Designing a minibinder against tRNA 2-selenouridine synthase from Gammaproteobacteria

Target sequence: MSELTQIAAADFSRLFAENIPLIDTRAPVEFTQGAFPNADSLPLMSDDQRTLVGTCYKNHGQQAAINLGHKLLQESGKQQRVDGWIKFIKKHPNGAIYCFRGGLRSQISQQWIFDKSGIDYPRITGGYKALRRFLLDETDRIMGQITPIIIGGQTGCGKTLLLDKLQNKIDLEALANHRGSAFGNTTTKQPTQINFENSLAIALIKQQKSVLLFEDEGANVGTVHIPKCVQAKTAGAKLILLEATLEQRLEVSMDAYVVNMQKDFKAQDGENGFDNFANYWLESLQKIQKRLGLERYKSLLIMVNDALTRYQKQGDNSGFYPVIETLLIDYYDPMYDYQIQKKMDRVVFKGDSDAILHYLKDKVK

Starting binder sequence: MAKNLEINVTFPSDERAIIYVRNEYLEGSAEVFKENGKFVAELGVLDETEKRRLGPYDTLEEAVTAGIKAFIEIAEERE

Modelled complex:
């Protein structure tokens, strides 16, 4: 019998650049800890079965673990697993399948698919671990080769809106699912560190240009850490400052933190949406209580509660304008001014969105 | 001694921490959180399905320290 097809490291760059669909046969908890954005969790074993096999491996060695695995799979609905994989394959005929190290789990899954359907669906040589290593190495390699430019600016200046108009960018906040401040959470959880790093690597692989634009970020974005190679490469990079009037910054902030957040909570949580939106504001404000000081925190808390009541009862969000203005002027702008003074020698251009887009036409090739 | 173990800790709040570790032999993460007035750490290792639970501890810092020490031991066992 001929050995079934494998996809080796020479094809990994294409695999990620083209979003080639993947079947992840690892246990559900393994997938949750870290996986690839182009992978679907279609496990060979449940978490409980994988635990039993893992314990058996530790206590009785590899052959005993293999024997137990086969027994458990015969008892637990082999047919349903194979049918699920074949359904995926019919949707994605040019995909591949993997387990952790490219061993028996993916070989068994590949063989069962072939036995049922006649389809030789490729498995990944070295499995998850080889793909993960490849992405880590690609991040280091690509960051070593590109010229970064950093987009900075005061809170609410519209950096995200500007980045949305650019192709040669790495949007760290989008990859992290977090806007980089105490109010930075969205309605959904941030990725695991592994998922963040995998998505970052894939975004880098897809870039065609030698000059890449990044946001001005610290070492962390919420719960995720920016890789050291990214931090090192961007630390001395040229800086472009996005300028906006206070009025523009107020409108951008109202849209981002009030209008869109309330809309997103309602879409996600229905009748509980407004309460969850209110909790988001109250919890976010509490995160900065100590730095605001007791008097300012109490004043803002009263204003926020009033703004929330008006918004809930009357659909009137205008009570948030003075809250946001106070936060921008009294809290965020002094912090920004302190940080930007350390970087002034790196600034090569300042302007509004249109001016920066014009400036970049001559620099991004 | 765990060779070249990268350790990153982030603090989403005063009562939560996320530990991430990586080297040639180990990749894993832990969530540290408050439960019944005390702190616990739940550790996951990428190629394992069982989570390891540490605690309870009186402070967030004690729980984070315990989690880091546990990952160092796991990494050393795998070397």

All structures and binding effects here are model predictions, and experiments might show something different.

What does Asn8Tyr do on the binder's first strand?

Result: The substitution is computed to be strongly favorable and is carried forward. Asn8 touches and hydrogen-bonds to the target's His225. Tyr8 gives up that bond but keeps the contact, and binder Leu46 now reaches target Ile194. A broad aromatic ring probably suits the histidine better than a small amide does.

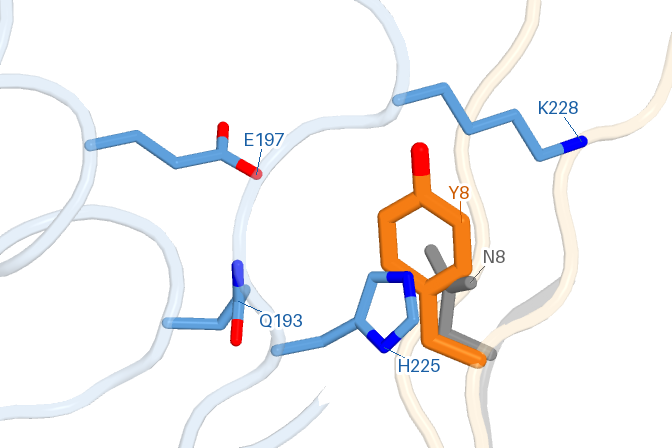
Asn8Tyr near target His225 and Lys228, with the old side chain gray, the new one orange and target residues blue. Only one of the repeated predictions is pictured each time, with dashes for its possible hydrogen bonds; some don't hold up in repeat predictions, and the text doesn't count them.

How does Thr49Tyr fare in a binder loop?

Result: This mutant is computed to be highly unfavorable. Thr49 nestles against target Val29 and Arg50 and hydrogen-bonds to Thr51, whereas tyrosine meets only Gly54. Binder Leu46 also loses its Ile194 contact and its backbone hydrogen bond to target Gln33. The ring seems too large for the site, so threonine stays.

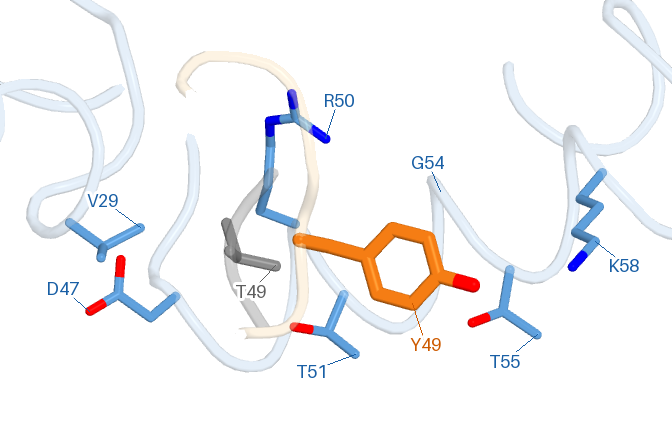
Thr49Tyr with target Val29, Arg50, Thr51 and Gly54.

What follows from Ser29Tyr on the third strand?

Result: The change is computed to be very unfavorable and is dropped. Binder Ser29 has no lasting contact with the target, and the mutant cannot be placed reliably, so the contacts offer no explanation.

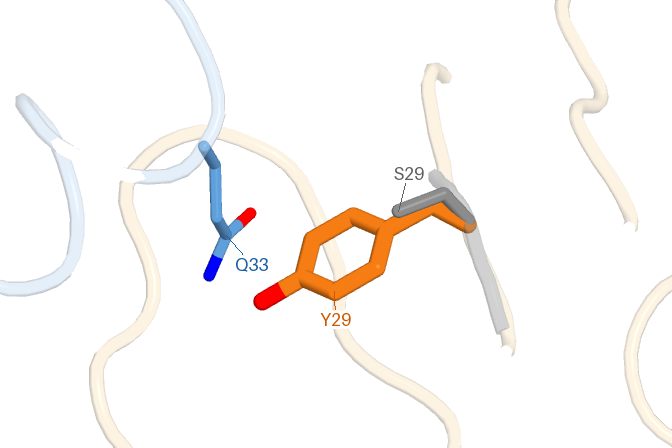
Ser29Tyr laid onto the earlier pose, near target Gln33.

What about Arg22Tyr on the second strand?

Result: It is computed to be strongly unfavorable, and arginine remains. Binder Arg22 lies against target Leu136 and forms a salt bridge with Glu197, though close to the similarly charged Arg132. The mutant binds in a different modelled pose, with Tyr22 hydrogen-bonding to target Glu283 and touching Lys287. Arginine may help hold the original placement.

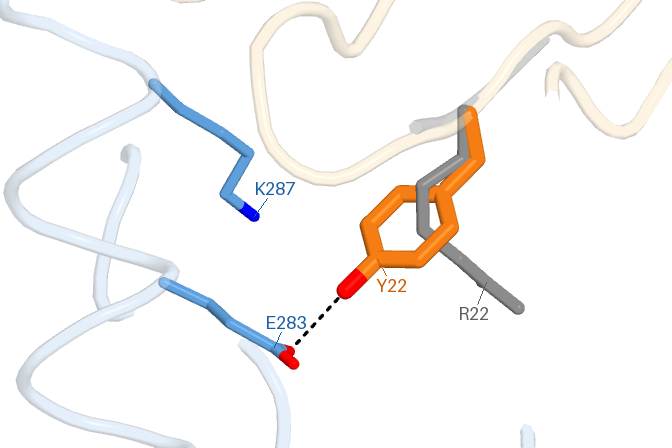
Arg22Tyr near target Glu283 and Lys287, with the old binder laid onto the new pose.

How does Val9Phe + Arg22Gln + Glu48Gly compare with the best design so far?

Result: The combination is computed to be far less favorable, yields no dependable pose and is discarded. Binder Val9 only grazes target Asn220, as Glu48 does target Val29 and Gln33. Losing Arg22 is a plausible cause, since glutamine is shorter and uncharged, but the substitutions cannot be separated.

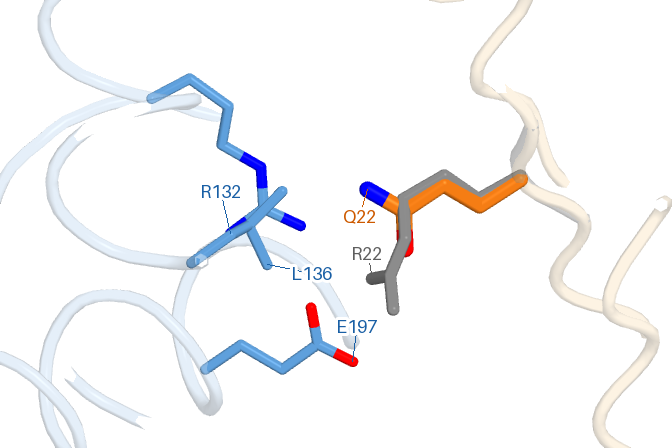
Arg22Gln laid onto the earlier pose, with target Arg132, Leu136 and Glu197.

What is the effect of Tyr8Arg + Glu24Asp + Glu27Ser + Leu46Ile?

Result: Together they are computed to be highly unfavorable, and none is kept. The complex has no reliable pose. The mutant removes the ring beside target His225 and the salt bridge from binder Glu27 to target Arg132. It also reshapes residue 46, which sits among target Gln33, Phe100, Tyr128 and Ile194, while Glu24 only brushes target Lys129. No single substitution can be blamed.

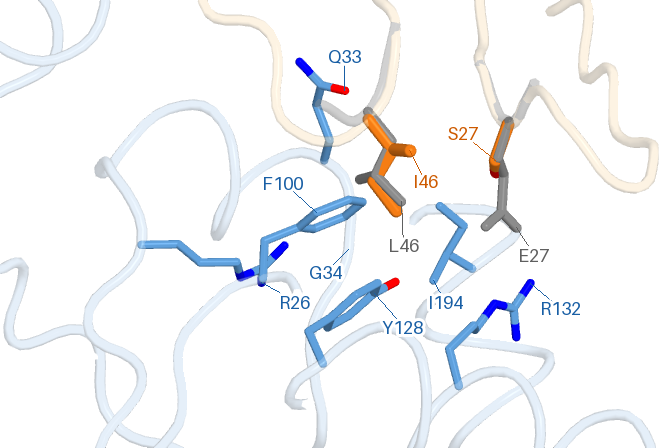
Leu46Ile and Glu27Ser laid onto the earlier pose, with target Gln33, Phe100, Tyr128, Arg132 and Ile194.

What does Asn4Asp do in the loop near the binder's N-terminus?

Result: It is computed to be favorable and joins the best design so far. Neither side chain keeps a contact with the target. Binder Glu48 gains a backbone hydrogen bond to target Gln33, but the contacts do not show how this relates to the substitution.

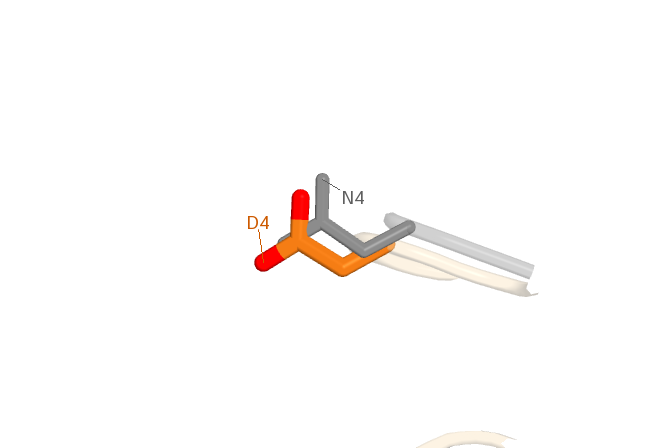
Asn4Asp, with no target residue close enough to be drawn.

What happens with Val21Phe + Ser29Tyr + Gly44Arg?

Result: This mutant is computed to be favorable, and all three substitutions are carried forward. Binder Tyr29 rests against target Gln33, Thr192, Gln193 and Ile194, hydrogen-bonding to Thr192 and to the backbones of Gln33 and Ile194. On the fourth strand, Arg44 covers target Val29 and Gln33, where glycine hardly reached Gln33. Residue 21 stays off the interface. Binder Glu6 gains a salt bridge to target Lys228, Tyr8 trades Lys228 for Gln193, and Asp14 loses its salt bridge to target Lys290.

Ser29Tyr fared badly alone, so its value appears to depend on the surrounding sequence, though which partner matters is unresolved.

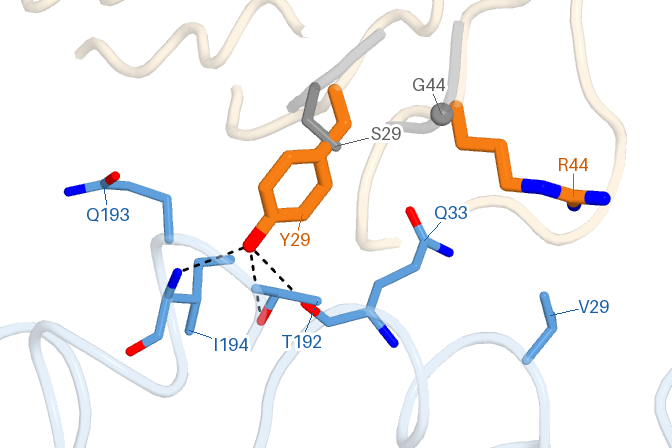
Ser29Tyr and Gly44Arg with target Val29, Gln33, Thr192, Gln193 and Ile194.

Where does Tyr8Arg + Glu24Gly + Tyr29Trp + Leu46Phe lead?

Result: The set is computed to be very unfavorable and is set aside, with no trustworthy pose. Larger rings at binder positions 29 and 46 might crowd the area around target Gln33 and Ile194. However, the mutant also loses the Tyr8 ring and the marginal Glu24 contact, so the cause is uncertain.

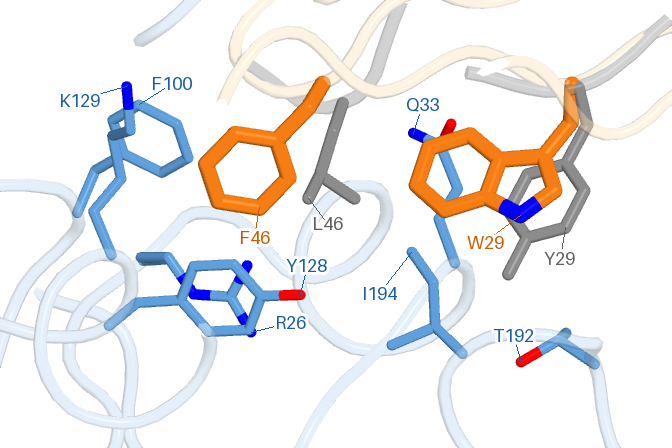
Tyr29Trp and Leu46Phe laid onto the earlier pose, with target Gln33, Phe100, Tyr128, Thr192 and Ile194.

What does Arg22Ala do on its own?

Result: It is computed to be strongly unfavorable, leaves the binder's placement uncertain and is not kept. In the best design so far, Arg22 touches target Leu136 and sits near the positive Arg132 and Arg133, with no salt bridge to Glu197. Relieving that apparent repulsion does not help. Together with the tyrosine result, this suggests that arginine's long, flexible reach matters.

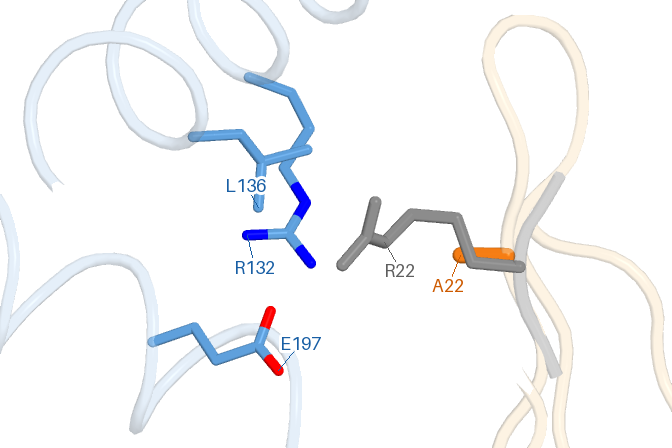
Arg22Ala laid onto the earlier pose, with target Arg132, Leu136 and Glu197.

How does Glu6Thr + Arg16Phe + Ile18Leu + Tyr29Leu turn out?

Result: The mutant is computed to be favorable and becomes the best design so far. Binder Leu29 keeps contact with target Gln33, Thr192 and Ile194 without tyrosine's hydrogen bonds, and Leu18 takes over isoleucine's contact with target Thr223. Thr6 gives up the salt bridge to target Lys228, whose backbone now hydrogen-bonds to binder Tyr8. Residue 16 has no regular target contact either way. The gain belongs to the group, but it suggests that nonpolar contact can suffice at position 29.

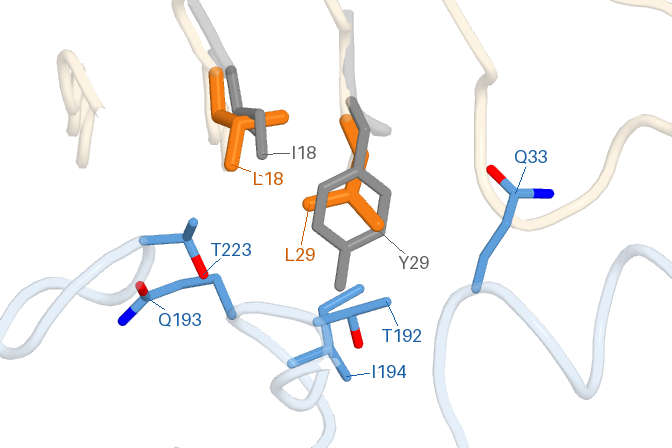
Tyr29Leu and Ile18Leu with target Gln33, Thr192, Ile194 and Thr223.

What comes of Asp47Asn in the binder's loop?

Result: The substitution is computed to be unfavorable, so aspartate stays. Both residues touch target Phe100 and hydrogen-bond to target Arg50, Asp47 through its backbone. With such similar contacts, the likely loss is the negative charge, which suits the nearby target arginines.

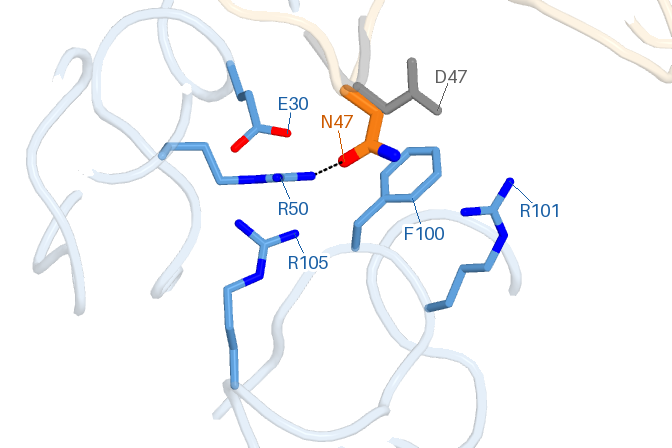
Asp47Asn with target Arg50, Phe100, Arg101 and Arg105.

What does the charge reversal Glu50Arg do?

Result: It is computed to be about neutral and is not adopted. Either binder side chain leans on target Thr51, suggesting that charge matters little here. Binder Asp14 regains its salt bridge to target Lys290 without a clear benefit.

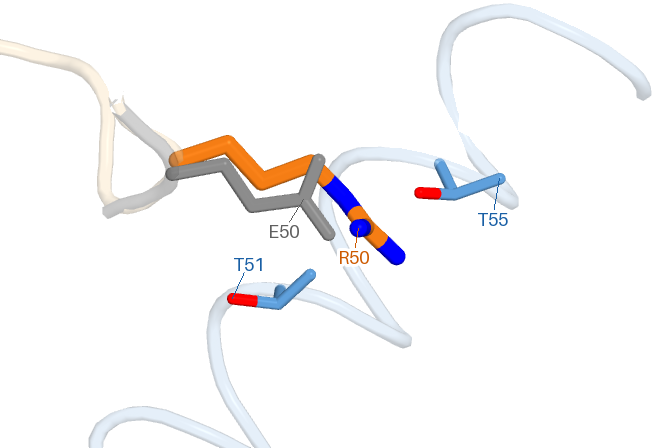
Glu50Arg with target Thr51 and Thr55.

What happens on returning to asparagine with Asp4Asn?

Result: The reversion is computed to be essentially neutral, and Asp4 is retained. Neither binder residue holds a contact with the target. The earlier advantage of aspartate does not reappear in this sequence, so it is weak evidence for a charge preference.

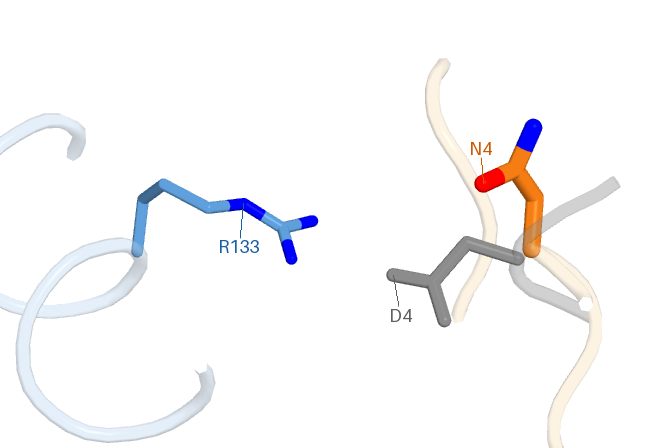
Asp4Asn near target Arg133.

How does the loop substitution Glu48Leu fare?

Result: Its effect is computed to be roughly neutral, leaving the best design so far unchanged. Binder Glu48 skims target Val29, Glu30 and Gln33, and leucine skims only Val29 and Glu30. The position is probably too peripheral to reward a hydrophobic side chain.

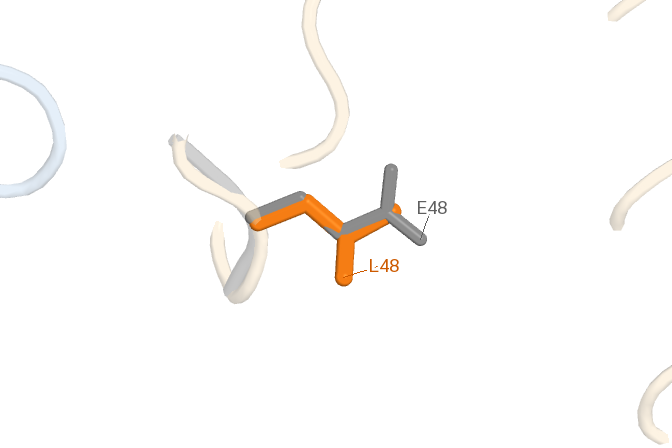
Glu48Leu, with no target residue close enough to be drawn.

The best design overall carries Asn4Asp + Glu6Thr + Asn8Tyr + Arg16Phe + Ile18Leu + Val21Phe + Ser29Leu + Gly44Arg. It is computed to be far more favorable than the starting binder, with a confidently predicted interface.

Final binder sequence: MAKDLTIYVTFPSDEFALIYFRNEYLEGLAEVFKENGKFVAELRVLDETEKRRLGPYDTLEEAVTAGIKAFIEIAEERE

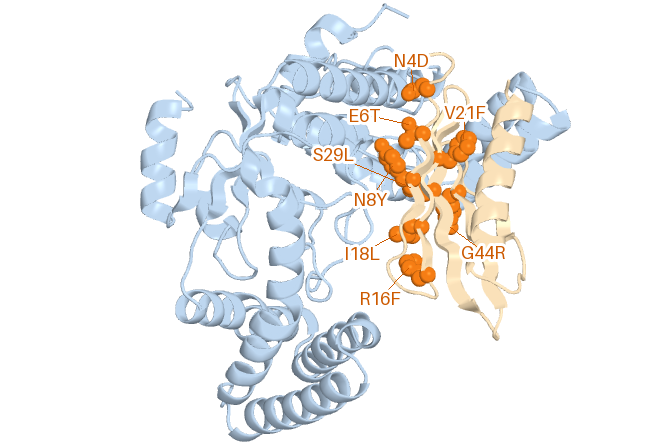
The final complex, with the target pale blue, the binder pale orange and side chains that differ from the start as orange spheres.

So what does this target want from a binder?

On the binder's strands, the predictions favor an aromatic tyrosine at position 8 against target His225, and arginine at 22 beside target Leu136. Leu29 and Arg44 cover the area around target Gln33, although both arrived with other substitutions. Binder Tyr20 and Glu27 touch target Ile194 and offer Arg132 a hydrogen bond and a negative charge, while Thr10, Pro12 and Leu18 gather around target Thr223. None of these five was tested alone.

In the binder's loop, the predictions favor a negative Asp47 near target Arg50 and a small, hydrogen-bonding Thr49 beside target Thr51. Leu46 supplies nonpolar contact with target Phe100, Tyr128 and Ile194. Positions 4, 48 and 50 appear tolerant of the changes tried.

The predictions argue against replacing Arg22, neutralizing Asp47, putting a bulky ring at 49, or adding tyrosine at 29 alone. Mutants that altered Tyr8 and Leu46 together, among other changes, also fared very poorly, so both are best preserved.